Researcher: A phenylalanine on one of the target's helices has nanobody side chains gathered around it. The target is an anti-sigma factor antagonist from Alphaproteobacteria, possibly just one domain of it.

Its sequence is: MSGTISVERSDKETVINIKGRFNFEMHSQFRTAYQEDTSKGQKGRKFVIDLSGTEYIDSSALGMLLLLREEAGTNESDIEIINAKPEIRKILETANFQRLFKIS

The starting nanobody is: QVQLVETGGGLVQAGGSLRLSCAASGNTSSIDVTGWYRQAPGKQRELVAAIYDDGRTKYADSVQGRFTISRDNAKNAVYLQMNSLTPEDTAVYFCNALAIGGGRTLSARDYWGQGTQVTVSS

Here is the predicted structure of the unmutated complex.
């Protein structure tokens, strides 16, 4: 087990907390974290990806974040990535994720 | 535009072996990682094994040492060799591919096969 995902849902937003290693081993957990909010046709919902506990990401993690963006409806959903540690923030910025996600 | 077709499932006695095949067609050069998942009745779908485009592999603890994932780039196929099977391995096995494409805007697509049944009898 390289990492864990926890989810907090409210009327306004879904917060996905990712701890440890965020890689393809977490693919099923990550999809489960948001699929109810996207499969019911809920567009315009805010998603917050909290990376404060994230120690490592790889290319599959970037792909999974992009999958969420595609399924949430890119023009109608507000997706924010928060609290990335400096090394992870650099990876996101090198991939130009600031053009696709709000990063703070 | 990736299609995945699983084959090789079936009924096998405990202790036996099966080899699953996942044939990919379409824009297969965009695939970043291919994984085998399984889902037993009443349980959540779980990752069994994955192989990345650079050849790295990962396995669930429950199958480590018994299952081997491999790839044949000439055939655009990913295989799961399953040895020392037990009834706990009984499930529908699905192939999944995560494709990452990047023309002007980086994007990702998630592709699933229809699944193949593996049944391990005692």
């Amino acid at each position: 087990m390289s990492g864990t995902i926890s989810v907090e849902r409210s009327d306004k937003e879904t917060v996905i907390n990712i701890k440890g290693r965020f890689n393809f081993e977490m693919h099923s957990q990550f999809r489960t974290a948001y699929q109810e909010d996207t499969s019911k046709g809920q567009k315009g919902r805010k998603f917050v990806i909290d990376l404060s506990g994230t120690e490592y990401i790889d290319s599959s993690a970037l792909g999974m974040l992009l999958l969420l963006r595609e399924e949430a409806g890119t023009n109608e959903s507000d997706i924010e990535i928060i609290n990335a540690k400096p090394e992870i923030r650099k990876i996101l910025e090198t991939a130009n994720f600031q053009r696709l996600f709000k990063i703070s | 535009q990736v299609q995945l077709v699983e084959t090789g499932g079936g009924l096998v006695q405990a202790g036996g072996s099966l080899r699953l095949s996942c044939a990919a067609s379409g824009n297969t050069s965009s695939i970043d990682v291919t994984g085998w998942y399984r889902q037993a009745p009443g349980k959540q779908r779980e990752l069994v094994a994955a192989i990345y485009d650079d050849g790295r592999t990962k396995y669930a603890d429950s199958v480590q040492g018994r299952f081997t994932i491999s790839r044949d780039n000439a055939k655009n196929a990913v295989y799961l060799q399953m040895n020392s099977l037990t009834p706990e391995d009984t499930a529908v096995y699905f192939c999944n591919a995560l494709a990452i494409g990047g023309g002007r805007t980086l994007s990702a697509r998630d592709y699933w096969g229809q699944g193949t049944q593996v049944t391990v009898s005692s």

What surrounds that ring?

Modeller: With each chain numbered sequentially, not by an antibody scheme, the ring is the target's F24, and the binder's V33, Y37, L47, A50 and L98 lie against it. CDR3 extends over the target's G63, L66 and L67. All the structures and outcomes we discuss come from computation, not from measurement. Each step is compared with the reference, the best design so far.

Researcher: What does I100→V in the binder's CDR3 do?

Modeller: It brings a large predicted loss. I100 rests on the target's G63, and with valine the complex cannot be placed reliably. Glycine leaves room on a helix surface, and the shorter side chain may fill it less well in this loop. We keep the start.

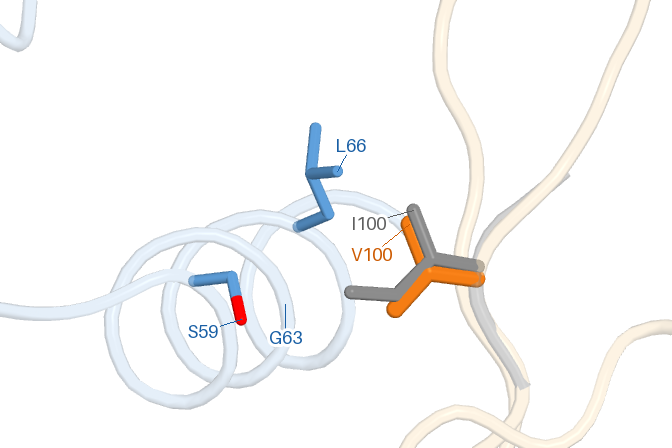
I100→V beside target S59, G63 and L66, with the old side chain gray, the new one orange and target residues blue. In every panel, a dashed line is a polar contact in that particular model; the description keeps to bonds found in a majority of the models.

Researcher: And G101→N, next door?

Modeller: That is predicted to be neutral. Neither residue makes lasting contact with the target, though a backbone hydrogen bond between the binder's R45 and target S28 disappears. The reference stays.

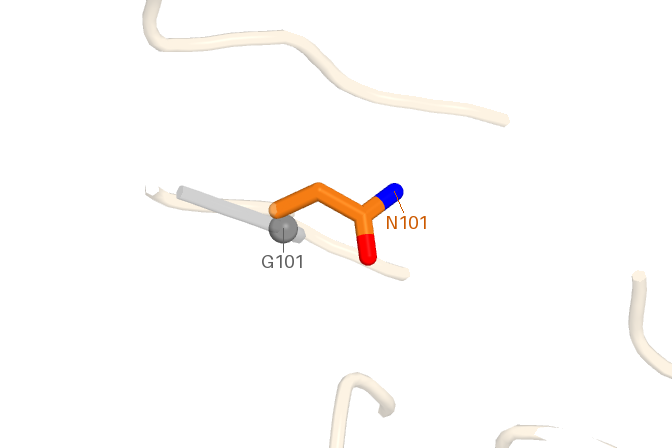
G101→N, with no target residue near enough to draw.

Researcher: What about D32→W + S107→L, in CDR1 and CDR3?

Modeller: The pair is computed to be strongly unfavorable and is dropped. D32 hydrogen-bonds to target S59, while S107 only grazes target L66 and E70. The variant has no dependable binding geometry. Added bulk could be the trouble, but neither substitution can be singled out.

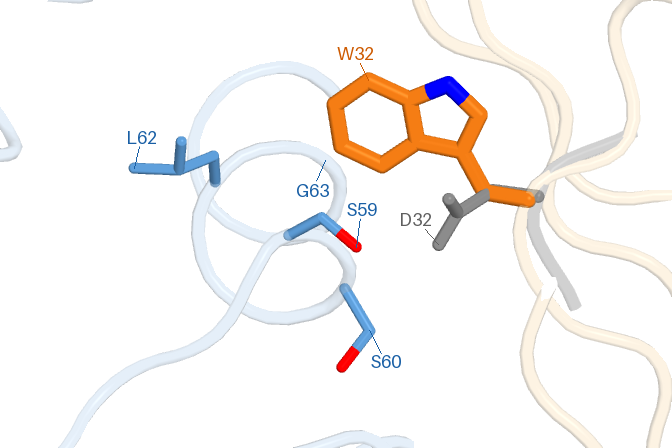
D32→W near target S59, S60, L62 and G63.

Researcher: How does L98→I in CDR3 fare?

Modeller: It is predicted to be severely deleterious. L98 nestles among target F24, S60, G63 and L67, whereas isoleucine yields no trustworthy complex. The two are isomers, so branching next to the backbone probably gives the wrong shape here. Leucine stays.

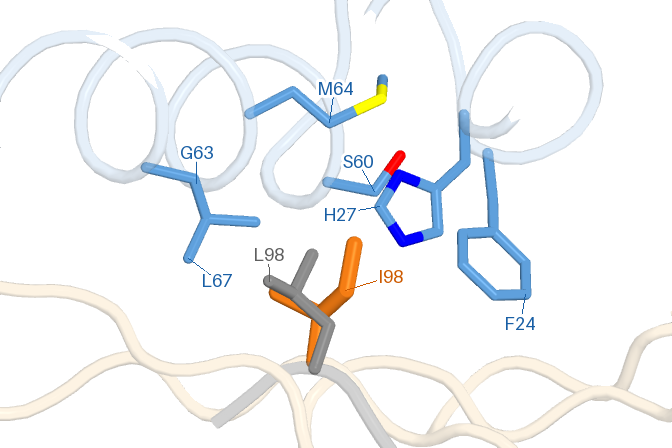
L98→I among target F24, H27, S60, G63, M64 and L67.

Researcher: What happens with G102→L + R109→G, both in CDR3?

Modeller: Together they give a predicted gain and become the reference. G102 had no stable contact, while leucine brushes target L62, L66 and F97. Position 109 skims target L67 either way. The binder's L106 now packs against target F97 and L100, and its I100 against S59, although Y37 loses its packing on target H27 and R45 its bond to S28. The binder's K58 also no longer sits near the like charge of target R21. The loop may settle better onto the hydrophobic patch, but the credit belongs to the pair.

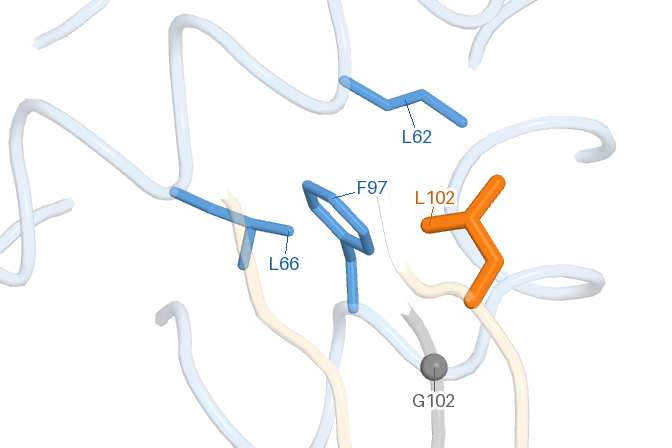
G102→L near target L62, L66 and F97, with the old binder superposed on the new pose.

Researcher: Now G35→M, in CDR1?

Modeller: A large predicted loss, so glycine stays. G35 lies at the edge of contact with target F24, and methionine leaves the docking unresolved. Having no side chain there probably makes room for the ring.

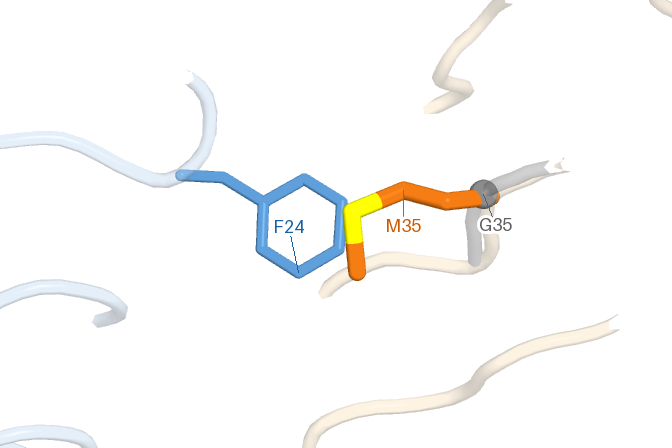
G35→M beside target F24, with the variant overlaid on the earlier design's pose.

Researcher: What does S107→D do?

Modeller: It is computed to be highly unfavorable and is discarded. Serine makes only glancing contact with target L66 and E70, and aspartate gives no reliable arrangement. A negative charge beside a glutamate and a leucine is a plausible cause.

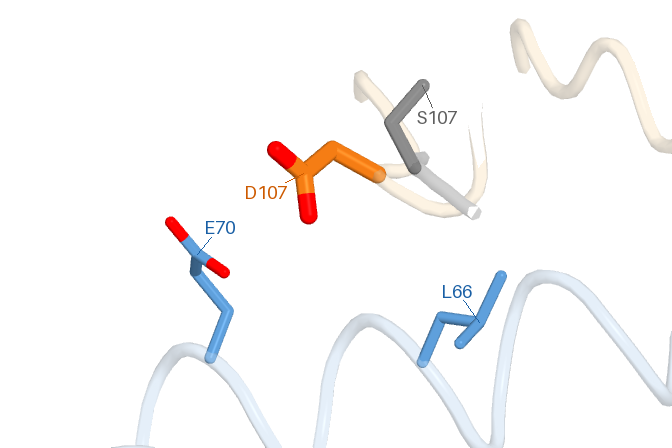
S107→D near target L66 and E70.

Researcher: And D110→N, toward the end of CDR3?

Modeller: The predicted loss is large. D110 hydrogen-bonds to target H27, forms a salt bridge with R31 and leans on L67. With asparagine, no convincing complex emerges. The shape is nearly the same, which suggests that the charge or the acceptor oxygens matter. Aspartate remains.

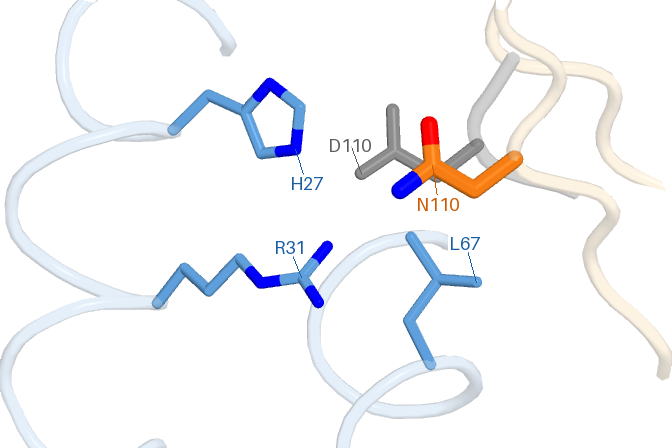
D110→N with target H27, R31 and L67.

Researcher: What about Y52→R in CDR2?

Modeller: It is predicted to be deleterious. Tyrosine packs against target F24. Arginine instead makes a salt bridge to target D58 and a hydrogen bond to S60, which the binder's D32 also reaches. Meanwhile the binder's L98 comes off F24, and its I100 off S59. The new polar links apparently don't repay the lost packing, so we keep tyrosine.

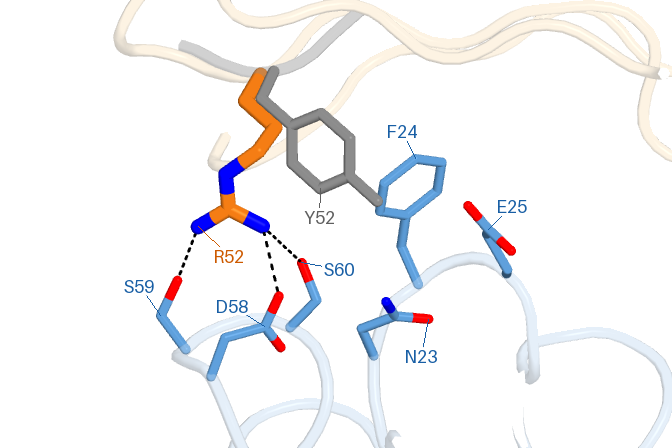
Y52→R with target N23, F24, E25, D58, S59 and S60.

Researcher: How about L98→M?

Modeller: That is computed to be unfavorable and isn't kept. Methionine retains target F24 and S60 and reaches H27 and G63, but gives up L67. The binder's Y37 shifts its hydrogen bond from target H27 to the F24 backbone, and K58 again approaches target R21. As with isoleucine, being hydrophobic seems insufficient without leucine's shape.

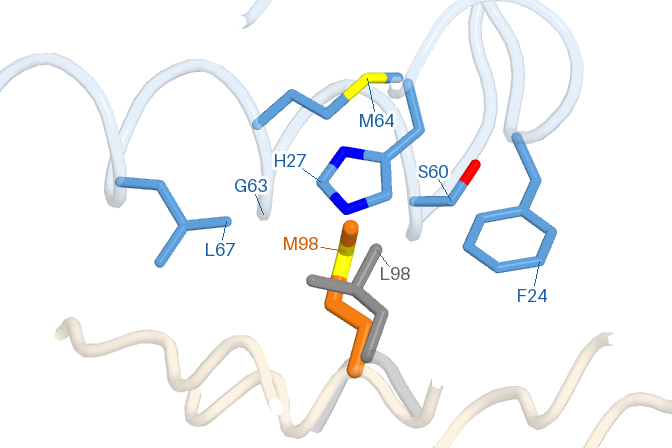
L98→M amid target F24, H27, S60, G63, M64 and L67.

Researcher: What comes of D110→W?

Modeller: A heavy predicted loss, leaving the reference as it is. Aspartate's links to target H27, R31 and L67 give way to a complex with no settled geometry. Tryptophan adds bulk and, like asparagine, lacks the carboxylate, which may be their shared problem.

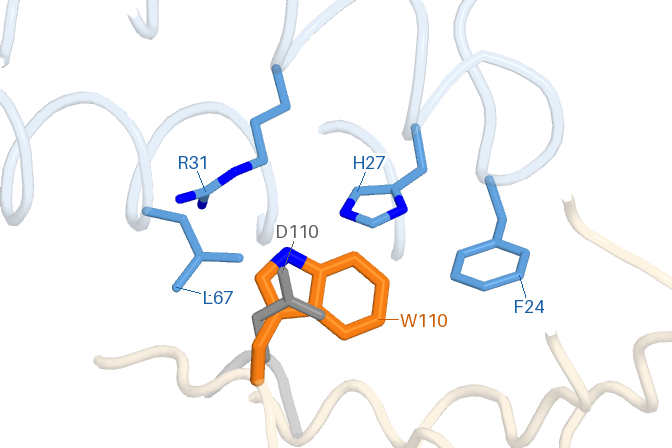
D110→W near target F24, H27, R31 and L67.

Researcher: What does I100→V do in the current reference?

Modeller: Here it is predicted to be beneficial, and it is carried forward. Isoleucine touched target S59, S60 and G63, while valine keeps only G63. The binder's D32 gains a hydrogen bond to the target's S60 backbone, and L102 packs against L62. The same substitution was a large predicted loss before G102→L + R109→G, so the preferred size depends on the surrounding loop. With that loop altered, a smaller residue may let its neighbors draw closer.

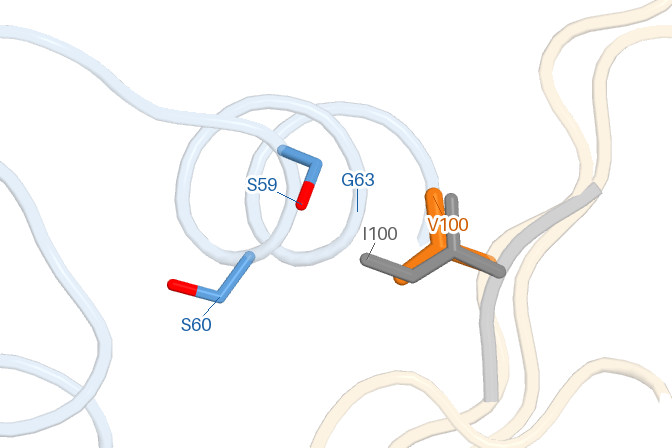
I100→V beside target S59, S60 and G63.

Researcher: And K58→Y, in the binder's CDR2?

Modeller: It is computed to be favorable and joins the reference. Lysine formed a salt bridge with target E25, and tyrosine packs against that residue instead. The binder's Y37 regains packing on target H27, Y52 hydrogen-bonds to the F24 backbone, and R56 forms a salt bridge with the target's D58. An exposed salt bridge can be worth little, and the ring may seat this whole face better.

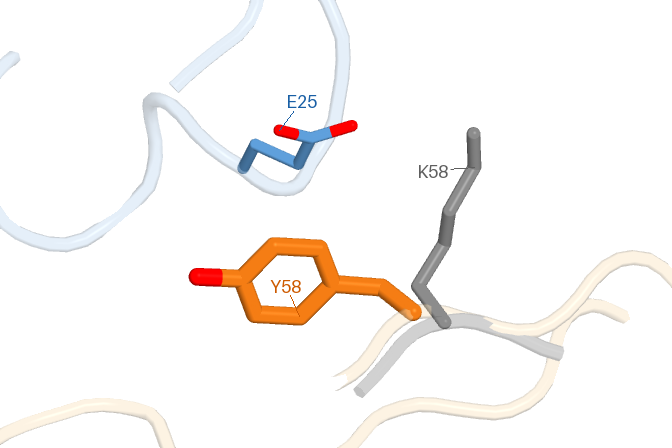
K58→Y next to target E25.

Researcher: What about S107→G?

Modeller: It is predicted to be neutral, so serine stays. Glycine skirts target L66 and E70 just as serine does, suggesting that the hydroxyl adds little.

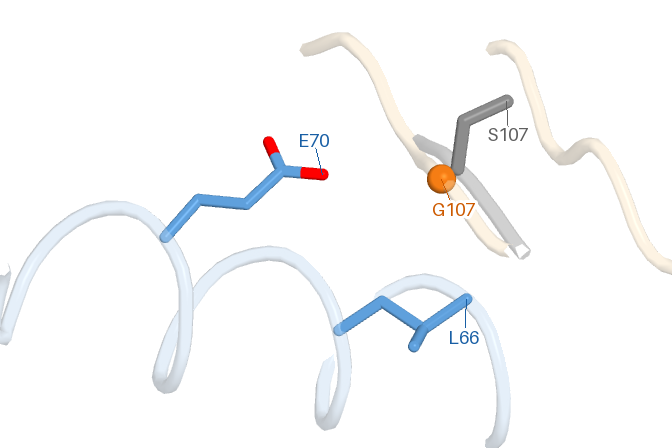
S107→G near target L66 and E70.

Researcher: How does D32→F + L98→Y turn out?

Modeller: The result is a large predicted loss, and neither is kept. F32 exchanges hydrogen bonds with target S59 and S60 for packing on D58, S59 and S60. Y98 keeps leucine's partners, adds target H27, G63 and M64, and hydrogen-bonds to the M64 backbone. The binder's V100 picks up target S59. However, its Y52 loses the bond to target F24, R56 the bridge to D58, and A108 a backbone bond to E70. The rings may wedge the surfaces out of register, though their effects can't be separated.

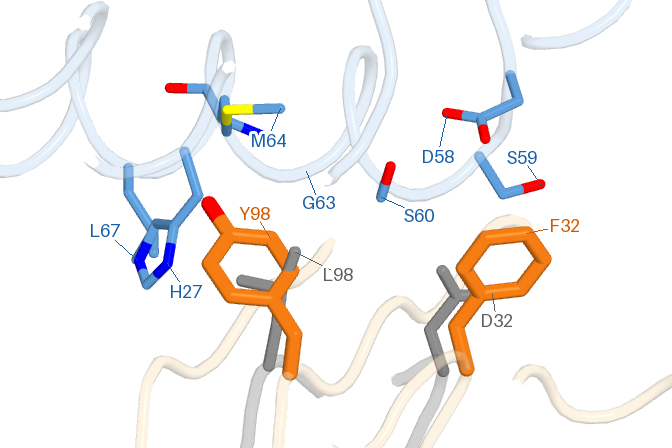
D32→F + L98→Y with target H27, D58, S59, S60, G63, M64 and L67.

Researcher: And D32→V?

Modeller: No real change is predicted, and aspartate is retained. Valine gives up the hydrogen bonds to target S59 and S60 and only just reaches those residues. The bonds therefore look dispensable, perhaps because burying a charge offsets their benefit.

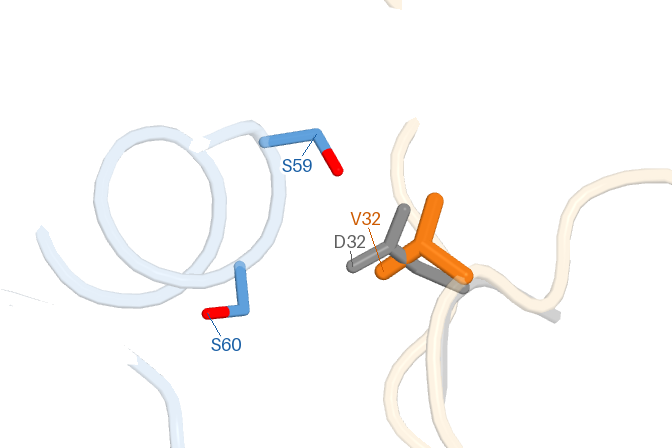
D32→V beside target S59 and S60.

Researcher: What does S107→V do?

Modeller: This is predicted to be neutral, and the reference stands. Valine, like serine, has only marginal contact with target L66 and E70. The position seems to accept small uncharged residues, which fits charge being aspartate's problem.

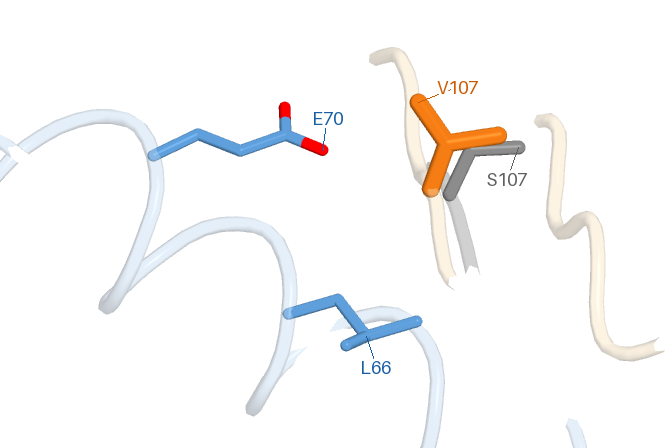
S107→V near target L66 and E70.

Researcher: Which design comes out best overall?

Modeller: The one carrying K58→Y + I100→V + G102→L + R109→G. It has a large predicted gain over the start and a confidently modelled interface.

Its sequence is: QVQLVETGGGLVQAGGSLRLSCAASGNTSSIDVTGWYRQAPGKQRELVAAIYDDGRTYYADSVQGRFTISRDNAKNAVYLQMNSLTPEDTAVYFCNALAVGLGRTLSAGDYWGQGTQVTVSS

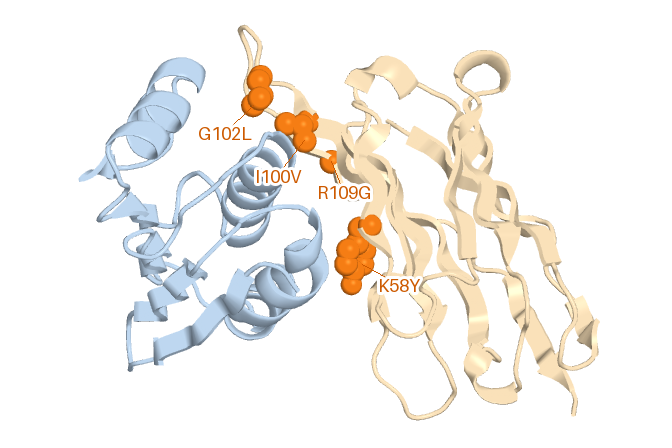
The whole final complex, with the target pale blue, the binder pale orange and side chains that differ from the start as orange spheres.

Researcher: So what does this target want from a binder?

Modeller: The predictions favor a close-fitting hydrophobic cradle for target F24, made from the binder's V33, L47, A50, Y52 and L98, with glycine leaving space at 35. Leucine is preferred at 98 and tyrosine over arginine at 52. Tyrosine at binder position 58 suits target E25.

Target H27 is held by the binder's Y37, W112 and D110. The predictions favor aspartate at 110, although its salt bridge to target R31 is absent from the final model. Along the target's L62, G63, L66, L67, F97 and L100, they favor aliphatic CDR3 side chains: L102, L106 and A108, with valine at 100 once L102 and G109 are in place.

The binder has more freedom at 101, at 32, where valine serves, and at 107 if the residue is small and uncharged. The predictions argue against filling position 35, reshaping 98, removing the carboxylate at 110, putting an acid at 107 beside target E70, or adding contacts at the expense of the fit around F24.